The starting design was a 125-residue nanobody set against oxaloacetate tautomerase, which it met mainly through its long CDR3 loop.

Target: MASAELRHFVKNSKKVIATTTNYLPMLKILNIEKPTVPILFMKPTSSYIEEGQAIKLPHGFTVNQEIELGVVIGKRCKAVKESNAMEMVGGYCAALDMTATCQMKEARSKGLSWLLGKGFDTACPVSRFIGKNEICDPNNVQLWSCVNGELRQNGNTKDFIFSIPTLISYISAYITLEPNDVVLTGTPPGMGPVKAGDIIEGGIKDIVTFKFCVE

Starting nanobody: QVQLVESGGGLVQPGGSLRLSCAASGFSFDTWEMNWVRQPPGKGLEWVSDINGDGSKTTYADSVEGRFTIIRDNDKKMVYLQMTSLKTEDTAVYYCARGNSWYFLMFGGGGLDYEGQGTQVTVSS

The predicted pose of the binder on its target:
């Protein structure tokens, strides 16, 4: 798979698979035991936006920002062993897992899917494609986010509960990952609300910075 | 640093009323959702109510809806819980908490910031 095609992963992506509660510090904050397997959900590819496009909050939605490392899949993965999983990685991105908390509460109370809370239009802002050689160890990078210049998140992927190889192996046992698909790896502590008029900045220290306006 | 100081608890008869107060400092108060949670004797934390940053949206646990009202004053950085028609099962230590209750409700006791000592409400004849 040529890495030049992966620069267009937003256009060519067929799915975004995400995981929740994947940072060790979150266990104490959420008062939960360590999960034994990754907890997965999807964001539709129609929720992608790139820098220059705005996050558009649906009317009446309360929305949180969540900085995440995205893994862009480079080779088709089906039932891939952990030991081979990093060979399937084509590159990375920084992403915001925008979360409509009002819709997540409703889904929890009524036993409904997370689709609306995680998948509304503009709910997946992403950075440019980050080539594989730009990150030495994706399991040891610093993610950060700010809202209106105020620091919200500052965490390191070394705190992953399930590493990138583990996520790819687990997901690919049940869901084929295709080139340009994205795996969102969870968010560190500090997620919180945004409102219309806010400016969200974030990224991966020394690698990429992005900026999104909220409308 | 986040500081939350609760007050206004006390002993009250069933059917009575109380107003709890929470003074907040150390963060951008008007941006953050605020909550009341409570701990009945010998039990874990229960979520009671929340209010969004500008005060336009409130939600309540089924057990208190229609009896309790959450209010915020962003100028004074205060959150209140107006309690009416109190029942013996409302007896608990009440805590003010910052954050969105979605994680608390999902996981049963985590995901909110509680910094204060709480305030005791006792409803008994």
């Amino acid at each position: 798979m040529a890495s030049a095609e992966l620069r267009h992963f937003v256009k060519n992506s067929k799915k975004v698979i995400a995981t929740t509660t994947n940072y060790l510090p979150m266990l104490k904050i959420l008062n939960i035991e360590k999960p034994t397997v990754p907890i997965l959900f999807m964001k539709p590819t129609s929720s992608y936006i790139e820098e220059g496009q705005a996050i558009k909050l649906p009317h009446g939605f309360t929305v949180n920002q969540e900085i995440e490392l995205g893994v862009v899949i480079g080779k088709r993965c089906k039932a891939v062993k952990e030991s081979n999983a990093m060979e399937m990685v084509g590159g990375y991105c920084a992403a915001l897992d925008m979360t409509a908390t009002c819709q997540m509460k409703e889904a929890r109370s009524k036993g409904l899917s997370w689709l609306l809370g995680k998948g509304f239009d503009t709910a997946c802002p992403v950075s440019r494609f980050i080539g594989k050689n730009e990150i030495c160890d994706p399991n040891n990078v610093q993610l950060w986010s700010c809202v209106n210049g105020e620091l919200r998140q500052n965490g390191n992927t070394k705190d992953f509960i399930f590493s990138i190889p583990t996520l790819i192996s687990y997901i690919s046992a049940y869901i084929t990952l295709e080139p340009n698909d994205v795996v969102l790896t969870g968010t560190p502590p500090g997620m919180g609300p945004v409102k219309a008029g806010d400016i969200i900045e974030g990224g991966i220290k020394d690698i990429v910075t992005f900026k999104f306006c909220v409308e | 640093q986040v500081q939350l100081v609760e007050s206004g608890g006390g002993l009250v008869q069933p059917g009575g009323s109380l107003r709890l107060s929470c003074a907040a400092s150390g963060f951008s108060f008007d941006t953050w959702e605020m909550n009341w949670v409570r701990q009945p004797p010998g039990k874990g934390l229960e979520w009671v109510s929340d209010i969004n940053g500008d005060g336009s949206k409130t939600t309540y646990a089924d057990s208190v809806e229609g009896r309790f009202t959450i209010i915020r004053d962003n100028d004074k950085k205060m959150v209140y819980l107006q309690m009416t028609s109190l029942k013996t099962e409302d007896t608990a230590v009440y805590y003010c908490a910052r954050g969105n209750s979605w994680y608390f409700l999902m996981f049963g006791g985590g995901g909110l910031d509680y910094e204060g000592q709480g305030t005791q409400v006792t409803v008994s004849s």

All structures and binding effects described here were computed, not measured. Numbering runs sequentially along each chain, without an antibody scheme.

In the binder's CDR3, Trp102 lay against target Met104, Lys105 and Trp114, while Tyr103 touched target Leu30 and Met191 and hydrogen-bonded to Glu66. Binder Asn100 hydrogen-bonded to target Thr101, and binder Asp50 and Ser101 both engaged target Lys105. From CDR1, Thr31 and Trp32 rested on target Pro193. This design was the first reference, meaning the best so far, on which new substitutions were made.

## Design 1: W32S/L105Q

With W32S/L105Q, predicted affinity fell sharply. Binder Trp32 had covered target Gly192 and Pro193, and the binder's Leu105 backbone had hydrogen-bonded to target Arg108. The variant could not be placed reliably. Losing the ring against proline was a plausible cause, though the substitutions were not separated.

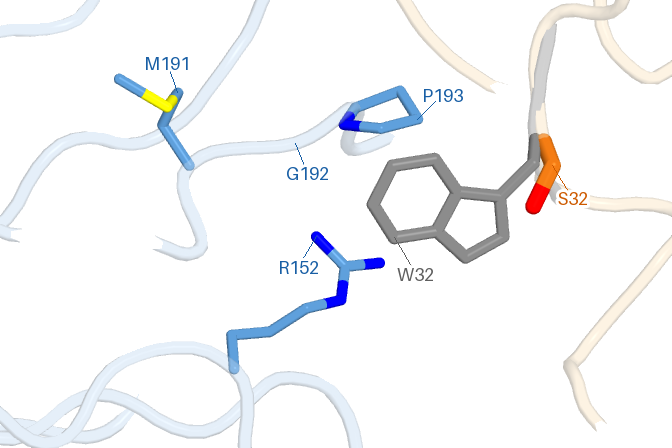
W32S laid onto the reference pose near target Gly192 and Pro193, with the old side chain gray, the new one orange and target residues blue. Dashes in these pictures mark polar contacts in a single prediction; the text goes by what most predictions agree on, which may be fewer bonds.

## Design 2: N100D/M106E

For N100D/M106E, the computed binding outlook was positive. Binder Asp100 kept the hydrogen bond to target Thr101 and added a salt bridge to Lys105. Binder Glu106 exchanged methionine's contact with target Trp114 for a salt bridge to Arg108. Both acids seemed to suit this basic helix. Elsewhere, binder Thr31 gained a hydrogen bond to target Lys195, and binder Tyr103 lost its bond to target Glu66. This became the reference.

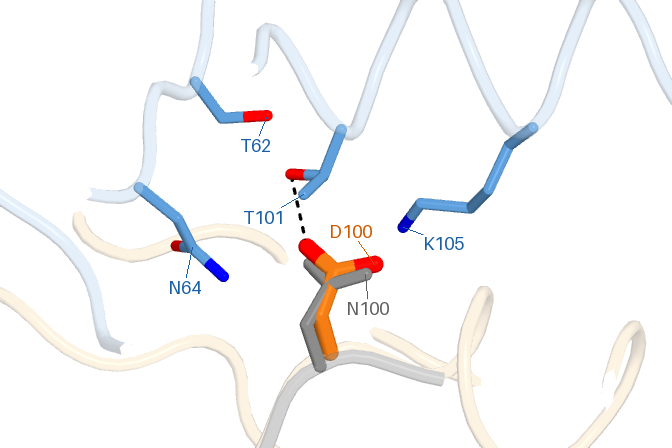
N100D beside target Asn64, Thr101 and Lys105.

## Design 3: Y103R/L105V

Relative to the reference, Y103R/L105V made a poorer predicted binder. Binder Arg103 paired with target Glu66, but gave up Met191 and approached the like charge of Lys118. Binder Val105 lost hold of target Arg108, and binder Asp100 lost its bonds to target Thr101 and Lys105. The new salt bridge apparently could not repay these costs.

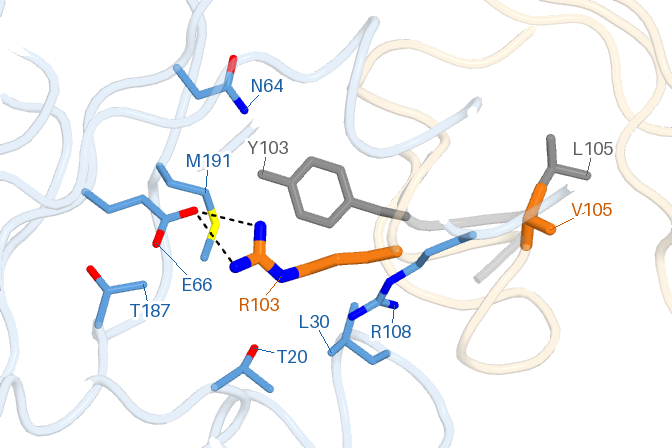
Y103R/L105V with target Leu30, Glu66, Arg108 and Met191.

## Design 4: T31W/L105Y

The modelled effect of T31W/L105Y was strongly unfavorable. Binder Thr31 had fitted against target Pro193 and bonded to Lys195, while binder Leu105 had leaned on target Arg108. Tryptophan may have been too bulky at 31, but no dependable pose emerged to show it.

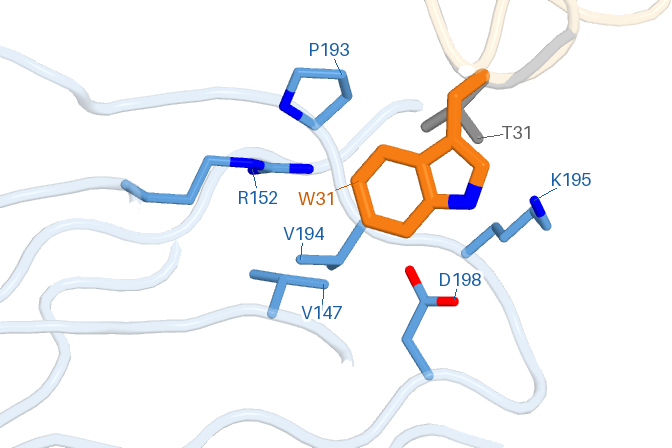
T31W superimposed on the reference pose, near target Arg152, Pro193 and Lys195.

## Design 5: S28L/Y103F/E106R

When the binder carried S28L/Y103F/E106R, its predicted affinity dropped steeply, and its placement became uncertain. Binder Ser28 had lacked a stable partner. Phe103 removed the hydroxyl available to bond with target Asn64, and Arg106 put a positive charge where the binder had paired with target Arg108. Repulsion probably contributed.

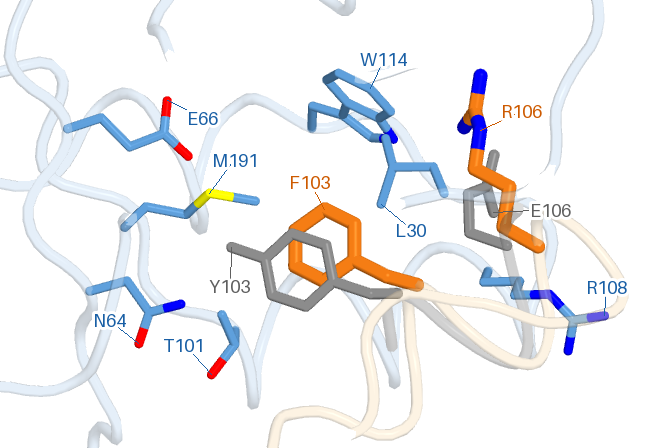
Y103F/E106R laid onto the reference pose, with target Asn64, Arg108 and Met191.

## Design 6: D100Y/S101Y/W102Y

The predicted outlook for D100Y/S101Y/W102Y was much worse than for the reference. The replaced residues had gripped target Thr101, Met104, Lys105 and Trp114. Three consecutive tyrosines removed a negative charge and may have crowded that helix, although the resulting pose was too uncertain to interpret.

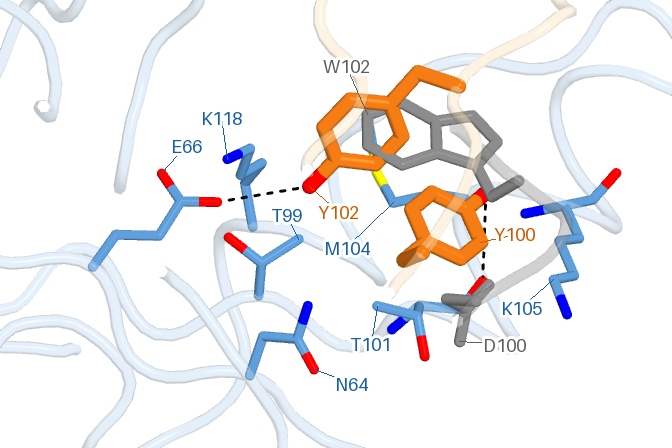
D100Y/W102Y near target Thr101, Met104 and Lys105.

## Design 7: W32I/W102V/L105Q

Against the reference, W32I/W102V/L105Q gave a far weaker predicted binder, with no trustworthy placement. Smaller branched side chains replaced the rings that had met target Pro193 and Trp114, presumably covering less surface. Glutamine also replaced the leucine beside target Arg108, so the blame could not be assigned.

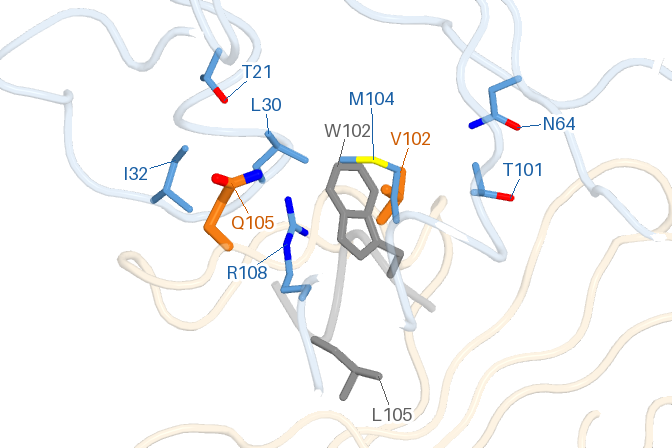
W102V/L105Q with target Thr101, Met104 and Arg108.

## Design 8: W32N/Y103E

W32N/Y103E was computed to be highly unfavorable for binding. It removed aromatic contacts with target Pro193, Leu30 and Met191, and left the pose unresolved. An acid at binder position 103 might also have been repelled by nearby target Glu66.

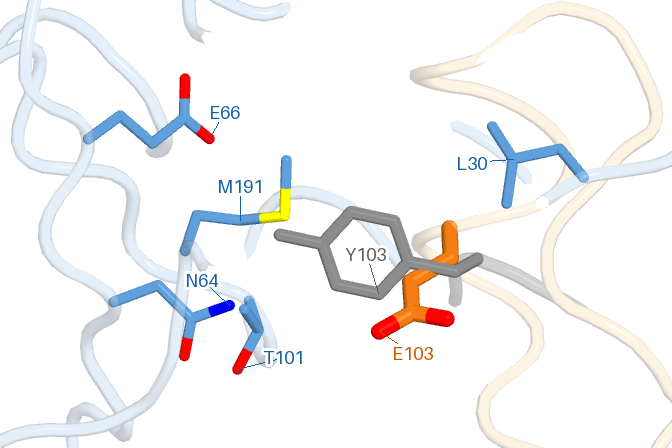
Y103E among target Leu30, Asn64, Glu66 and Met191.

## Design 9: W32R/Y103L

With W32R/Y103L, expected affinity fell a long way, and no reliable pose was found. Binder Leu103 remained hydrophobic, but its side chain could not hydrogen-bond to target Asn64. Arginine was perhaps also a poor replacement for the broad ring on target Pro193.

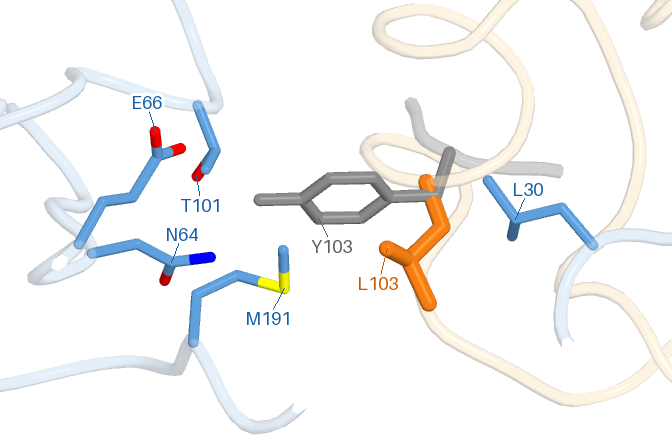
Y103L beside target Leu30, Asn64 and Met191.

## Design 10: D50W/Y103F

For D50W/Y103F, the modelled outlook was strongly negative. The binder lost the acid at 50 that had paired with target Lys105, along with the tyrosine hydroxyl near target Asn64. Either loss, or the added bulk, could explain why it no longer docked convincingly.

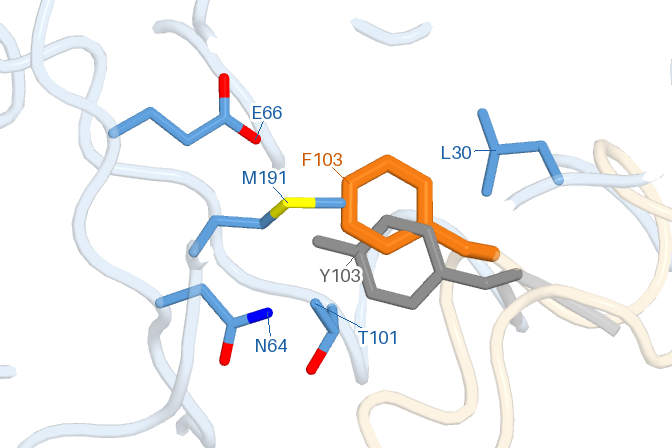
Y103F superimposed on the reference pose, near target Asn64, Glu66 and Met191.

## Design 11: D100L/E106Q

Compared with the reference, D100L/E106Q made a much poorer predicted binder, without a well-defined pose. It neutralized the acids that had paired with target Lys105 and Arg108, supporting the idea that charge complementarity mattered along this helix.

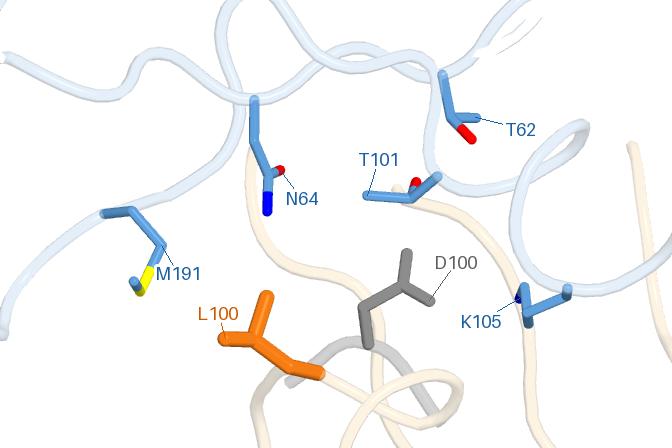
D100L near target Asn64, Thr101 and Lys105.

## Design 12: S28T/S56K/W102F

The computed effect of S28T/S56K/W102F was strongly favorable. The pose shifted, and binder Thr28 hydrogen-bonded to target Glu150 through both backbone and side chain. Binder Phe102 kept tryptophan's partners and added target Thr101, while binder Lys56 made no lasting contact.

Binder Trp32 now reached target Met191, and binder Tyr103 regained its bond to target Glu66 while leaving Leu30. The hydrogen bonds from binder Thr31 and Lys57 were lost. The gain may have reflected this overall reseating, and no single substitution could be credited. All three were carried forward.

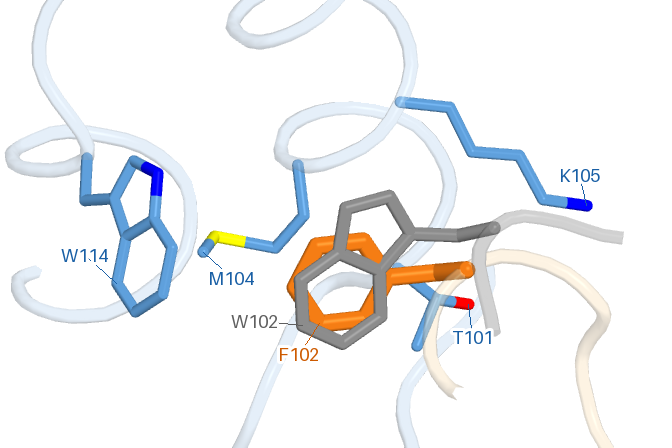
W102F among target Thr101, Met104, Lys105 and Trp114.

## Design 13: F27R/W32Y/L105D

With F27R/W32Y/L105D added to the new reference, predicted affinity fell. Binder Arg27 and Asp105 formed salt bridges to target Glu150 and Arg108, respectively. However, binder Tyr32, although bonded to target Arg152 and still on Pro193, lost tryptophan's contacts with Met191 and Gly192. That lost packing may have outweighed the added ion pairs.

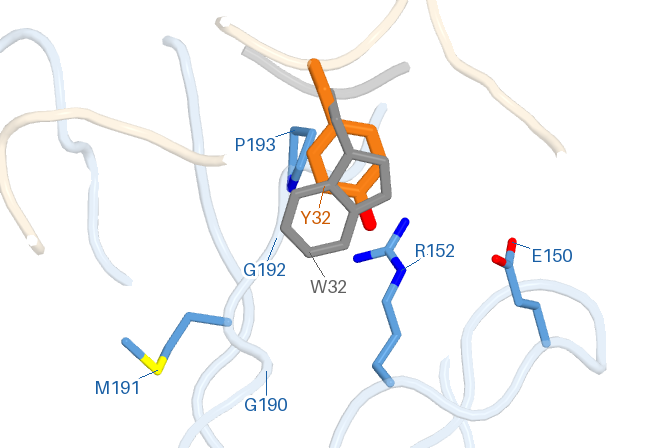
W32Y with target Arg152, Met191, Gly192 and Pro193.

## Design 14: E33D/L105Y

The predicted binding outlook for E33D/L105Y was positive. Shortening binder Glu33 removed a salt bridge to target Lys105, and binder Tyr105 lay against target Arg108 without the former backbone hydrogen bond. Aromatic rings often pair well with arginine, but the contacts did not clearly explain the gain. This became the reference.

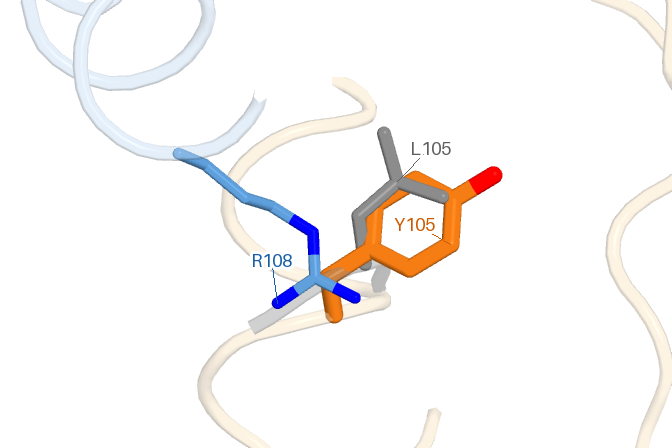
L105Y beside target Arg108.

## Design 15: D100I/F102M/Y105F

Relative to that reference, D100I/F102M/Y105F produced a far poorer predicted binder that could not be positioned with confidence. Isoleucine could not reproduce the polar bonds from binder Asp100 to target Thr101 and Lys105, and methionine removed the ring beside target Trp114. These seemed likelier causes than the missing hydroxyl at binder position 105.

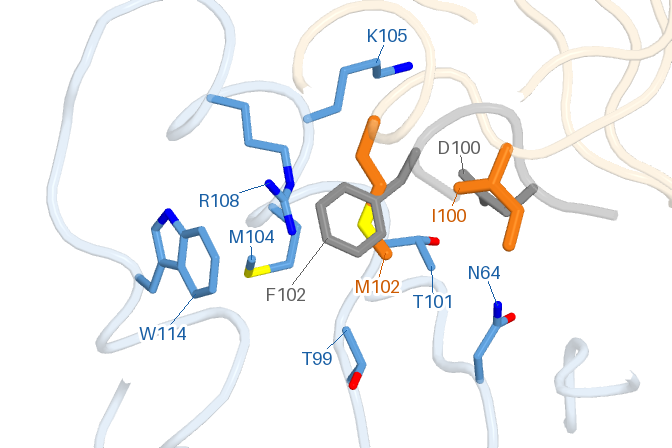
D100I/F102M near target Thr101, Met104, Lys105 and Trp114.

## Design 16: T28S/F102W

T28S/F102W was about neutral for modelled binding, and the reference stayed. Binder Ser28 kept the bonds to target Glu150, while binder Trp102 kept phenylalanine's contacts and added target Thr99. Both substitutions restored starting residues, suggesting that neither Thr28 nor Phe102 was essential in this background, and leaving the source of design 12's gain unsettled.

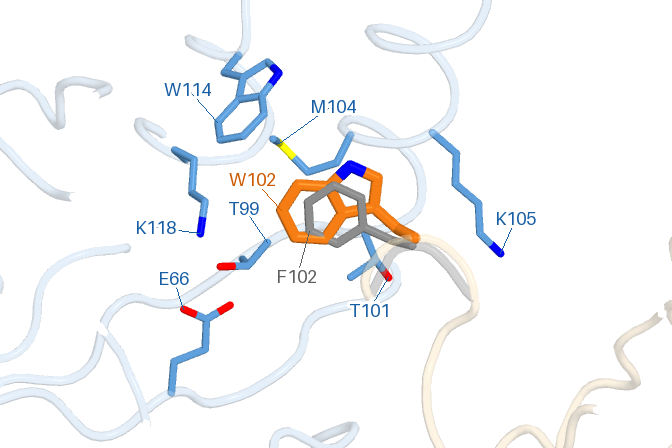
F102W with target Thr99, Thr101, Met104, Lys105 and Trp114.

## Design 17: Y105L/E106L/D113E

When the binder carried Y105L/E106L/D113E, expected affinity dropped sharply and the pose became unreliable. Leucine had served at binder position 105 before, and binder Asp113 had only grazed target Pro189 and Gly190. Suspicion therefore fell on losing binder Glu106, which had paired with target Arg108 and made a backbone hydrogen bond to Thr21.

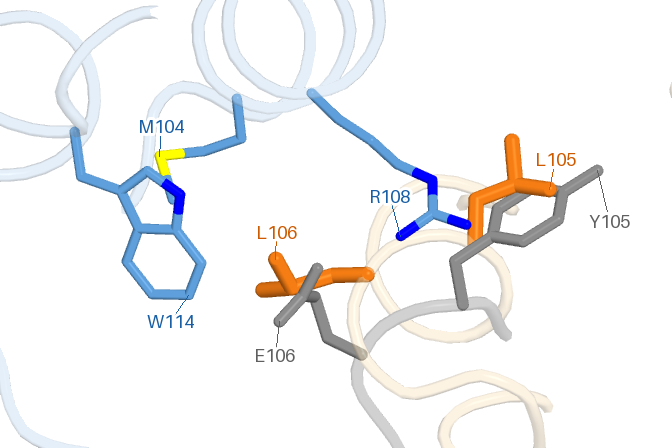
Y105L/E106L laid onto the reference pose, near target Met104, Arg108 and Trp114.

## Design 18: T31V/S101D

For T31V/S101D, the computed outlook was roughly neutral. Binder Val31 brushed target Arg152, Pro193 and Lys195, as threonine had. Binder Asp101 turned a glancing contact with target Lys105 into a salt bridge, perhaps adding little because binder Asp100 already paired with that lysine. Neither substitution was kept.

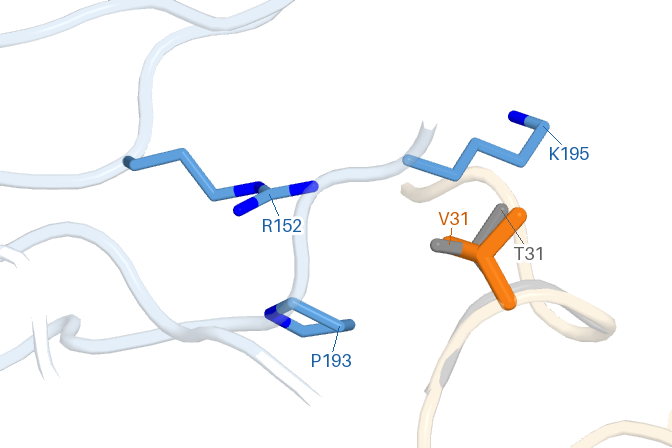
T31V beside target Arg152, Pro193 and Lys195.

## The resulting design and the target's preferences

The best overall was design 14, predicted to bind far better than the start, with a confidently modelled interface. It carried S28T/E33D/S56K/N100D/W102F/L105Y/M106E.

Final nanobody: QVQLVESGGGLVQPGGSLRLSCAASGFTFDTWDMNWVRQPPGKGLEWVSDINGDGKKTTYADSVEGRFTIIRDNDKKMVYLQMTSLKTEDTAVYYCARGDSFYFYEFGGGGLDYEGQGTQVTVSS

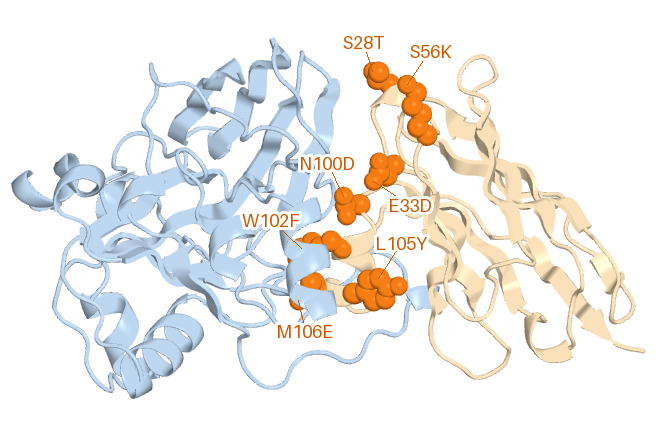
The whole final complex, with the target pale blue, the binder pale orange and side chains that differ from the start as orange spheres.

The predictions favored acids at binder positions 100 and 106, facing target Lys105 and Arg108, together with a set of aromatic side chains. These were tryptophan at 32 over target Arg152 and Met191 to Pro193, phenylalanine or tryptophan at 102 against target Met104 and Trp114, and tyrosine at 103, touching target Met191 and bonding to Glu66. Threonine or serine at binder position 28 suited target Glu150, and tyrosine at 105 fitted against target Arg108. The binder's Gln39, Leu45, Tyr95 and Tyr114 also met the target around Leu27 to Leu30, but were never varied.

Since substitutions always came in groups, these preferences remained inferences. The predictions disfavored designs that removed the acids at binder positions 100 or 106, replaced Trp32 or Tyr103, put a nonaromatic residue at 102, or introduced tryptophan at 31 or 50. Extra salt bridges brought no predicted benefit in designs that gave up the aromatic packing around target Met191.